User: Which surface of the insect immune protein hemolin does this nanobody cover?

Hemolin: MQPPRFNMQPSSLNSIVREGTSKILQCSAVGIPQPMYRWLKNGVPLSEYSTDIFYKIHNTQRQDAGAYQCIAKNDVGAIFSEKNNNVT

Starting nanobody, numbered sequentially along the chain: QVQLVESGGGSVQPGGSLRLSCVVSGYTISPFLVGWFRQVPGKGLEWVSGIDGEGSDTYYADSVKGRFTISQDNAKNTVYLQMNSLKPEDTAMYYCAAILFYGSGFPSRTYWGKGTQVTVSS

Predicted complex (target, then binder):
């Protein structure tokens, strides 16, 4: 078994997203067993865990601004990505 | 109904190049995030690269950045993965995936191809 290690995570740079457009966040890690992913906004969970590595913010609005991170977790470990700040 | 057919796999020496193709039928690629996963037998599935169906955003795993390039041709409803500077560690079955979202959140539906083998060895 191996703990998760990211091989794709959100950029740490601020993102500017126009209102009414969509943004796809991505997060992927290698590990054994295969990691599952959960997304946080400003430290608060947005999702349950899933094996999917993409998370869409559809039709972005002002309230979608914040610092987004993912958690990659398997039976032996958990890691947090760098934060991606979405601004409108 | 939505079908994905991969091609372009094969055997190559380290440092070589291959171009994978994924032809999508049954629907246009524009609403999908289309990309590639790979799997070594007995290992988990690893994300490789993806492109949104409008071609505006591309995504790469850290292990392939600078070596692999994803692109699309909407007229042919096809996504390509150009793989350069191939290493033995790139040996895997490569699967094309078309990923659909119905709103915010994780994908609602993912369609898979049958895979194409890539082997990198001396």
């Amino acid at each position: 078994m191996q703990p998760p290690r990211f091989n794709m995570q959100p950029s740490s740079l601020n993102s500017i997203v126009r209102e009414g457009t969509s943004k796809i966040l991505q997060c992927s890690a290698v590990g054994i067993p295969q990691p599952m992913y959960r997304w946080l906004k400003n430290g608060v969970p947005l999702s349950e865990y899933s094996t999917d590595i993409f998370y869409k913010i559809h039709n972005t609005q002002r309230q979608d601004a914040g610092a987004y991170q993912c958690i990659a977790k398997n039976d032996v470990g958990a890691i947090f990505s760098e934060k991606n700040n979405n601004v409108t | 109904q939505v079908q994905l057919v991969e091609s372009g796999g094969g055997s190559v020496q380290p440092g070589g190049s291959l171009r994978l193709s994924c032809v999508v039928s049954g629907y246009t690629i524009s609403p999908f995030l289309v990309g590639w996963f790979r799997q070594v037998p007995g290992k988990g599935l690893e994300w490789v690269s993806g492109i949104d169906g409008e071609g505006s955003d591309t995504y790469y795993a850290d292990s392939v950045k600078g070596r692999f390039t994803i692109s699309q041709d909407n007229a042919k409803n096809t996504v390509y993965l150009q793989m350069n500077s191939l290493k033995p560690e790139d040996t895997a079955m490569y699967y094309c995936a078309a990923i659909l979202f119905y709103g915010s959140g994780f994908p609602s539906r993912t369609y898979w191809g049958k895979g194409t083998q890539v082997t990198v060895s001396s």

Reply: It covers a face of strands and loops around hemolin's I24, I53, F54 and K56, reaching N7 on one side and S50 and D52 on another. All structures and binding outcomes here come from computer prediction, with nothing measured experimentally.

User: What does the first step, L33V/Y59F/F101L, do?

Reply: Predicted affinity is lower. Originally, binder L33 rests on target F54, Y59 on I24 and Q26, and F101 on I24, F54 and K56. Trimming these side chains may loosen that cover, but the variant has no reliable pose to confirm it.

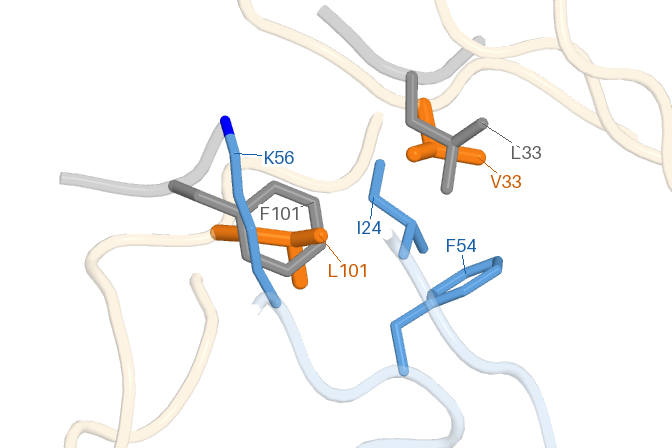
F101L and L33V near target I24, F54 and K56, with old side chains gray, new ones orange and target residues blue. The close-ups each come from a single predicted structure, whose polar contacts are dashed; only those that persist from model to model count as bonds in the text.

User: And F101L/G105Y/P107S?

Reply: Predicted affinity is much lower, and the placement is uncertain. Besides removing the ring at 101, this alters two CDR3 residues: G105, which bonds backbone to backbone with target K56, and P107, which lies against target D52. Losing glycine and proline could reshape the loop.

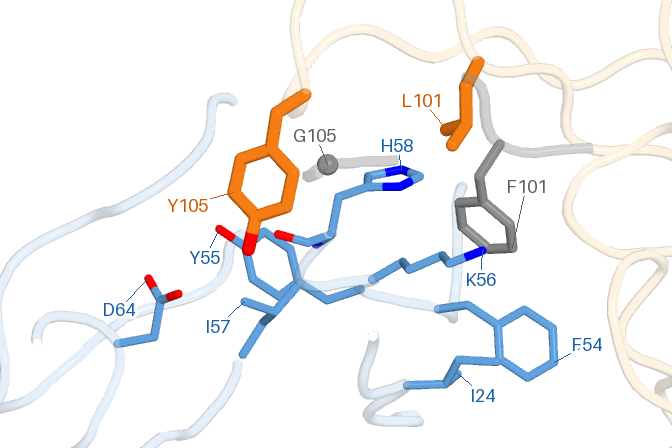
F101L and G105Y near target I24, F54, K56 and H58.

User: What about F101W/F106R?

Reply: The pair gives much lower predicted affinity. Binder F106 lies among target W39, S47, S50, D52 and Y55, and this step makes it charged while enlarging the ring over F54. No dependable pose shows which substitution matters.

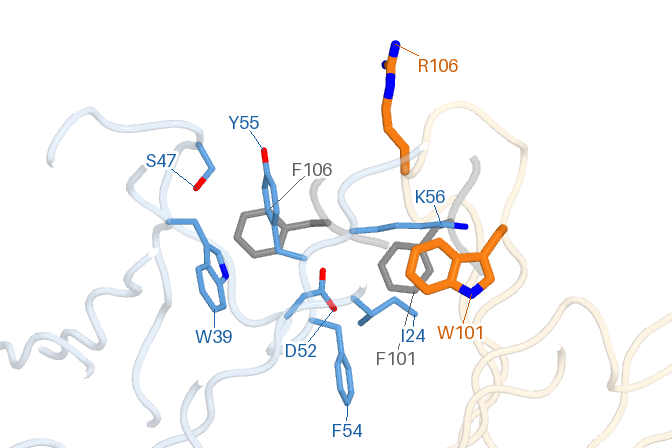
F106R and F101W, overlaid on the earlier pose, near target W39, D52 and F54.

User: How does I99F/S104T/F106R fare?

Reply: Predicted affinity is higher, making this the current lead. In CDR3, F99 keeps isoleucine's contact with target F54. T104 retains the hydrogen bond to the target's H58 backbone and adds packing on Y55, plausibly through its extra methyl. R106 trades broad aromatic contact for a hydrogen bond to target S50 and a place beside acidic D52, which suits its charge. The credit belongs to the three together.

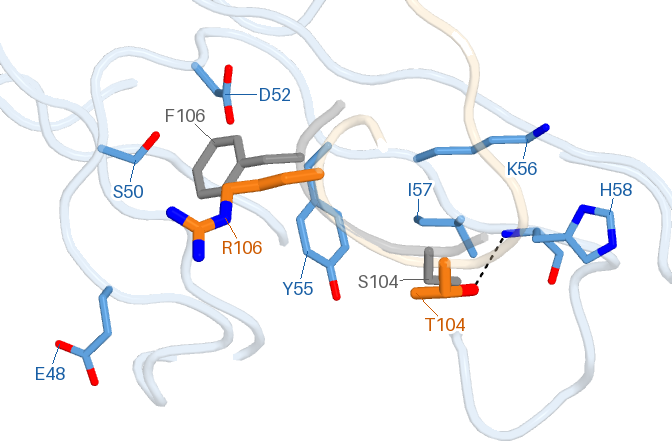
F106R and S104T near target S50, D52, Y55 and H58.

User: What does Y59S/F101W do to that lead?

Reply: Predicted affinity is higher again, and both substitutions carry forward. In CDR2, Y59's packing on target M8 and Q26 gives way to a serine hydrogen bond with Q26, while W101 covers I24, F54 and K56 as phenylalanine did. Binder L33 and D57 now reach target L13, and D57 bonds to the N14 backbone, perhaps because serine leaves room. Both F101W and F106R are now in the lead, so their earlier result depends on context.

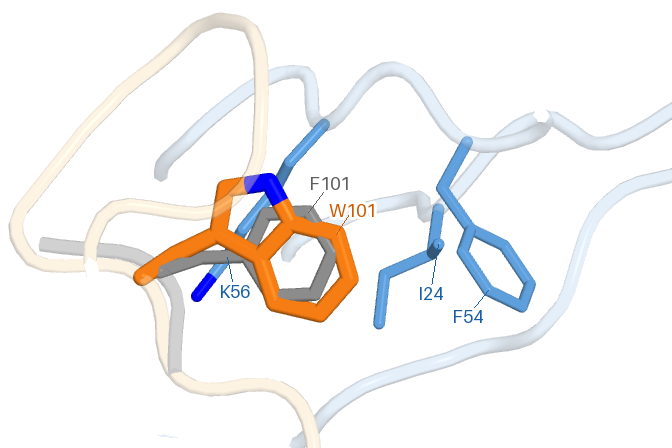
F101W beside target I24, F54 and K56.

User: And D52E/T104S?

Reply: Predicted affinity is much lower, with no trustworthy pose. The binder's D52, in CDR2, only grazes target N14, and a longer acid may fit poorly there. Serine at 104 removes the methyl that may support packing on target Y55.

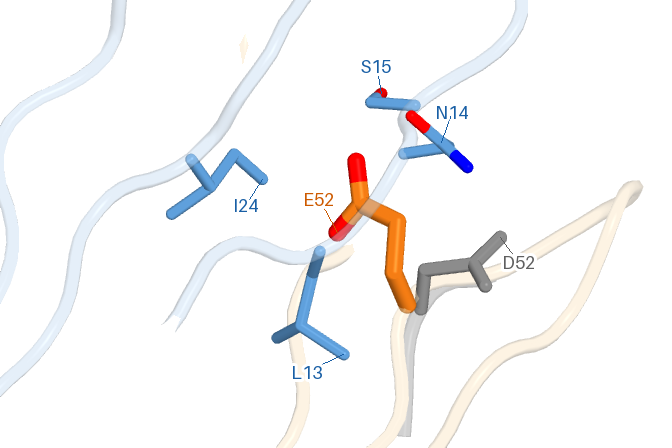
Binder D52E, overlaid on the earlier pose, near target N14, S15 and I24.

User: What happens with S59Y/F99I/R106F?

Reply: These returns to starting residues give lower predicted affinity. I99 still touches target F54, and F106 regains its site by W39, giving up arginine's bonds, in this lead to the E48 and Y49 backbone. Y59 packs on target Q26 and F54 but lacks serine's hydrogen bond, and binder L33 loses target L13. The added packing apparently fails to compensate.

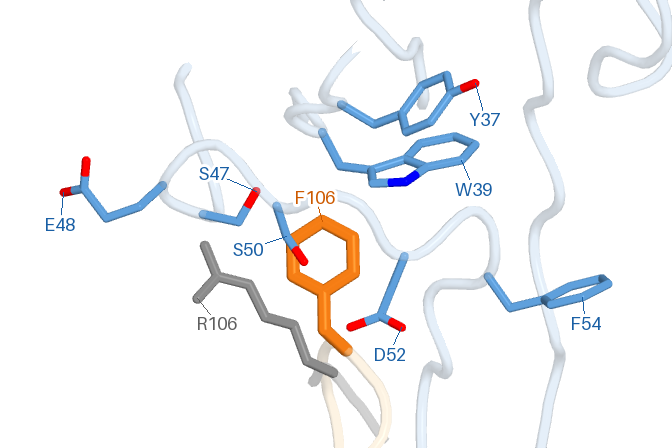
R106F near target W39, S47, S50 and D52.

User: How about L33P/F99H/T104I?

Reply: Predicted affinity is much lower, and the binder has no clear placement. In the lead, CDR1's L33 touches target L13, I24 and F54. Proline shortens that reach, histidine brings polarity to F54, and isoleucine lacks threonine's hydroxyl for bonding to target H58. Any of these could contribute.

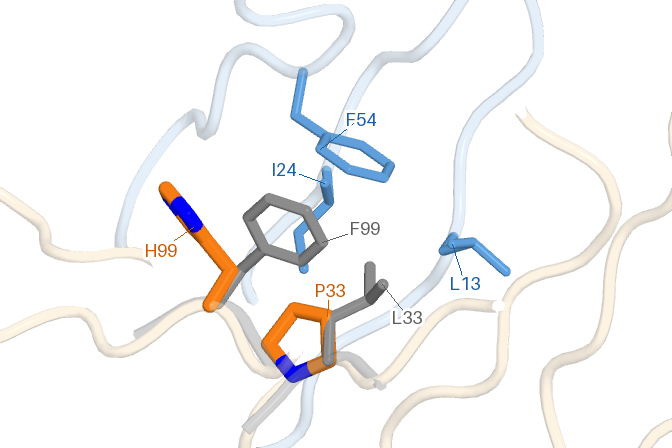
L33P and F99H, overlaid on the earlier pose, near target L13, I24 and F54.

User: What comes of T28S/D52L/W101D?

Reply: Predicted affinity is higher, so this becomes the current lead. The pose shifts, and binder L52 packs on target S15 and I24, a nonpolar contact that aspartate lacked. D101 merely brushes target D52, but neighboring binder Y102 takes over tryptophan's place on I24, F54 and K56, so the patch keeps an aromatic cover.

Framework W47 gains a backbone bond to target N7, while binder L33 loses L13 and I24, and binder F37 loses I53. Position 28 makes no lasting contact before or after. No substitution is tested alone.

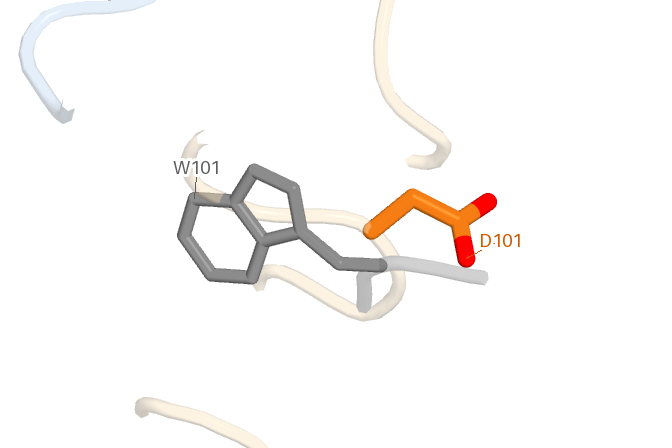
W101D, with the old binder overlaid on the new pose and no target residue near enough to draw.

User: And D57E/S59A/Y102I?

Reply: Much lower predicted affinity follows, without a reliable pose. Binder D57 and S59 both touch target L13 and bond to the N14 backbone and Q26, respectively. Glutamate changes the reach, alanine removes the hydroxyl, and isoleucine takes the ring off target F54, so several supports may go together.

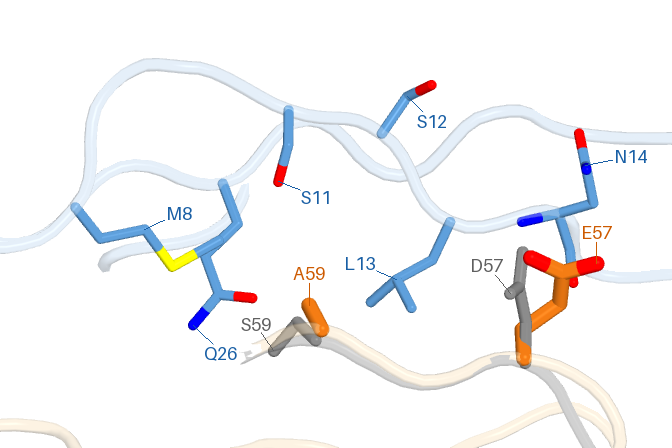
D57E and S59A, overlaid on the earlier pose, near target L13, N14 and Q26.

User: What does L52D/S59Y/F99I give?

Reply: Predicted affinity is much lower, and no pose is convincing. The step removes the leucine on target I24, the serine bonded to Q26 and one ring on F54. These residues served the starting design, but may not suit the shifted arrangement.

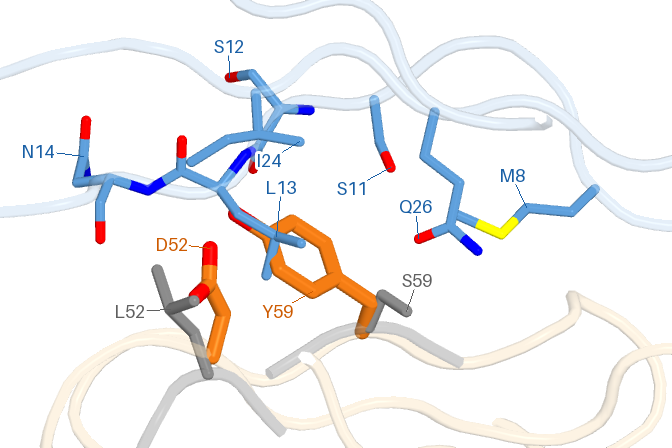
S59Y and L52D, overlaid on the earlier pose, near target L13, I24 and Q26.

User: And L52D/R106F?

Reply: Here too predicted affinity is much lower. Binder D52 loses leucine's hold on target S15 and I24, and binder D57 loses its bond to N14. F106, like R106 in this lead, only skims target D52, so it offers little in return.

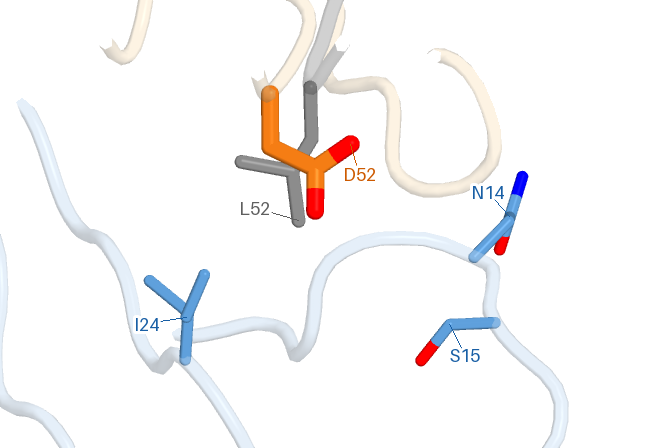
L52D near target N14, S15 and I24.

User: How does L52D/S56D/S59Y do?

Reply: Its predicted affinity is much lower, with an unresolved pose. Binder S56 has no stable contact to lose, but the step crowds acids around binder D57 while removing the leucine on target I24 and the serine on Q26. Either effect could unsettle CDR2.

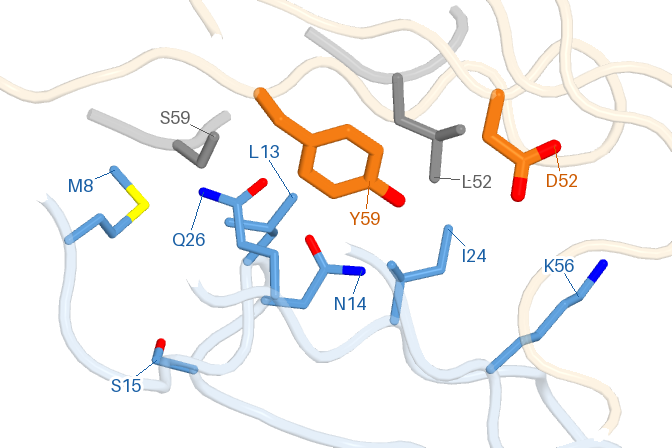
S59Y and L52D near target L13, I24 and Q26.

User: What about L52D/D101F/R106F?

Reply: Predicted affinity is lower. The pose shifts: F101 covers target I24, F54 and K56, and F106 returns beside W39. However, binder D52 has no steady partner, and binder D57 loses target L13 and N14. Only D101F separates this from L52D/R106F, and the drop is smaller, so aspartate at 101 is not favored in every setting.

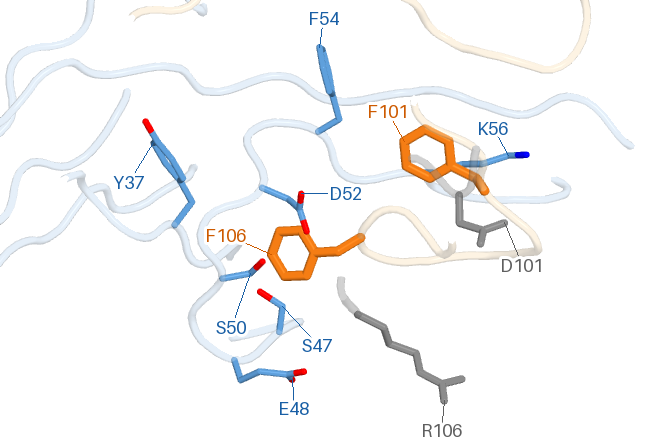
R106F and D101F, with the old binder overlaid on the new pose, near target S50, D52, F54 and K56.

User: And D57W/D101R?

Reply: The result is much lower predicted affinity and no credible pose. Tryptophan puts bulk where binder D57 fits against target L13 and N14, and cannot accept a hydrogen bond as aspartate does. Position 101 hardly touches hemolin, so contacts say little about its charge reversal.

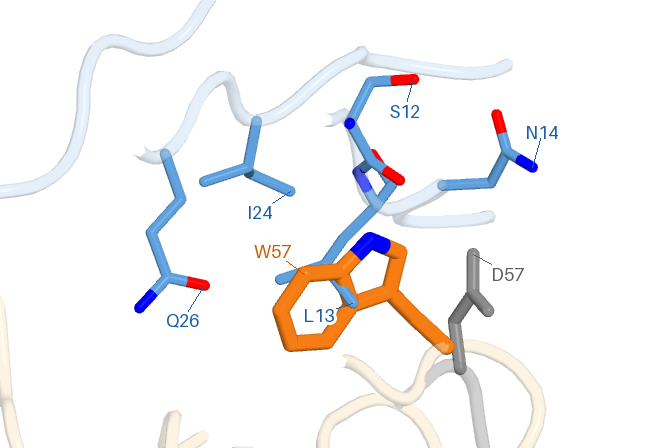
D57W, overlaid on the earlier pose, near target L13, N14 and Q26.

User: What follows from L52Y/G103S/G105S?

Reply: Predicted affinity is much lower. Y52 keeps target I24 but loses S15. Binder G103 bonds through its backbone to target D52 and K56, whereas S103 only grazes H58, suggesting that the loop needs glycine's flexibility. S105 loses glycine's faint contact with target S50 and D52. Gains elsewhere on target I24, I53 and M8 do not compensate.

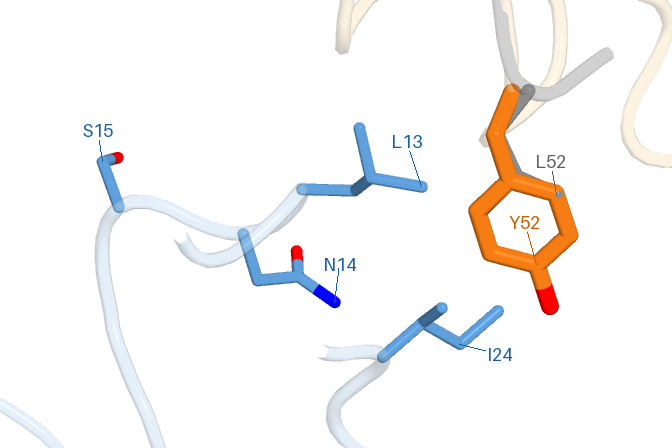
L52Y near target N14, S15 and I24.

User: And L52I/D57V/G103S?

Reply: Predicted affinity is much lower, and the binder docks differently. I52 moves to target I71 and F80, V57 lies on A78, I79 and F80, and S103 has no stable contact. Losing the hydrogen bonds of binder D57 and G103 may release the previous orientation.

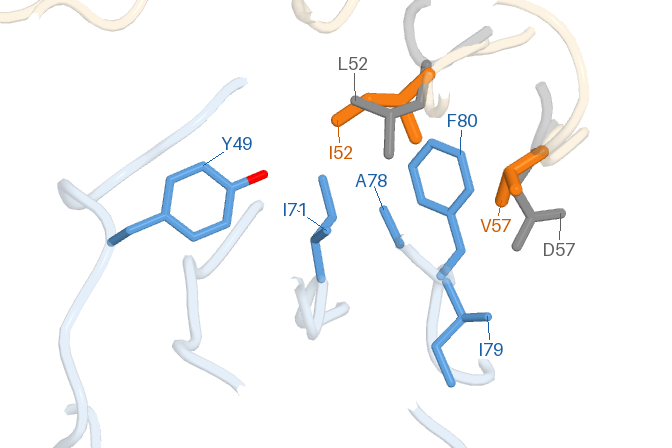
L52I and D57V, with the old binder overlaid on the new pose, near target I71, I79 and F80.

User: How does L52F/R106I turn out?

Reply: It has much lower predicted affinity and no settled pose. Phenylalanine adds bulk against target S15 and I24, while isoleucine removes a positive charge near target D52. Their effects cannot be separated.

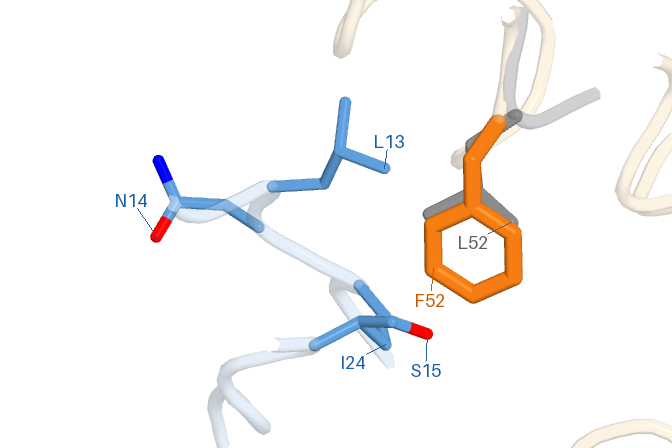
L52F, overlaid on the earlier pose, near target S15 and I24.

User: And L52F/G105K/R106S?

Reply: Predicted affinity is much lower. F52 does fit against target N14, S15 and I24, while K105 and S106 lose only faint contacts with target S50 and D52. The contacts do not explain so large a drop, though a change in CDR3 shape might.

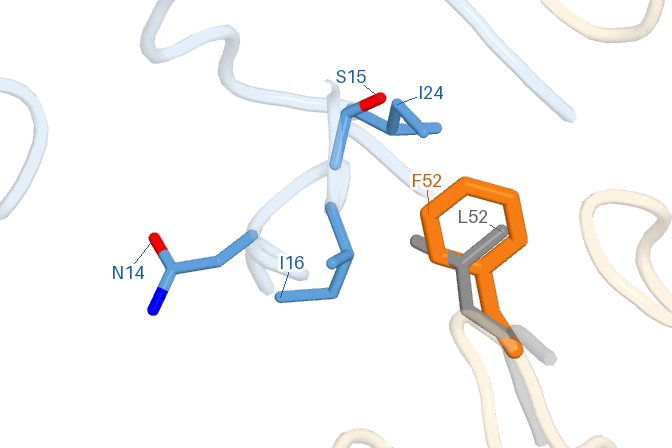
L52F near target N14, S15 and I24.

User: Which design is best overall, and what does hemolin want from a binder?

Reply: The best carries T28S/D52L/Y59S/I99F/F101D/S104T/F106R. Its predicted affinity is much higher than the start's, and its modelled interface is confident.

Final nanobody: QVQLVESGGGSVQPGGSLRLSCVVSGYSISPFLVGWFRQVPGKGLEWVSGILGEGSDTSYADSVKGRFTISQDNAKNTVYLQMNSLKPEDTAMYYCAAFLDYGTGRPSRTYWGKGTQVTVSS

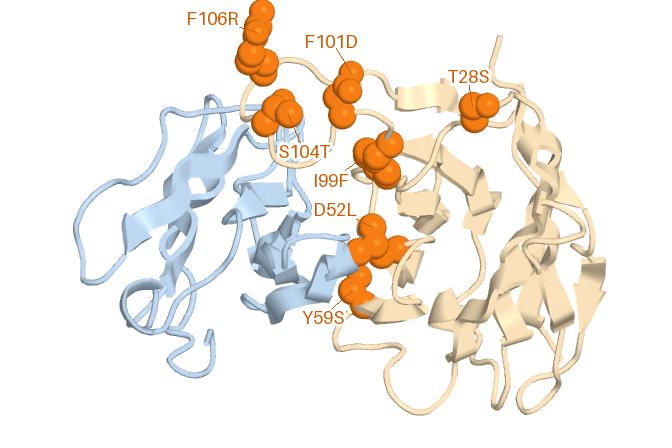
The final complex, with hemolin pale blue, the binder pale orange and side chains that differ from the start as orange spheres.

The predictions favor an aromatic ring over target I24, F54 and K56, supplied here by binder Y102, with L33 and F99 also on F54. In CDR2, they favor leucine at 52 against target S15 and I24, and small hydrogen-bonding residues at 57 and 59 for N14 and Q26. Binder G103 holds target D52 and K56 through its backbone, while framework E46, W47 and D62 anchor N7.

In this arrangement, the predictions disfavor combinations that put an acid or a ring at binder 52, add bulk at 57 or 59, or replace the glycines at 103 and 105. Because every step changes several residues, these preferences are inferences that depend on the surrounding sequence.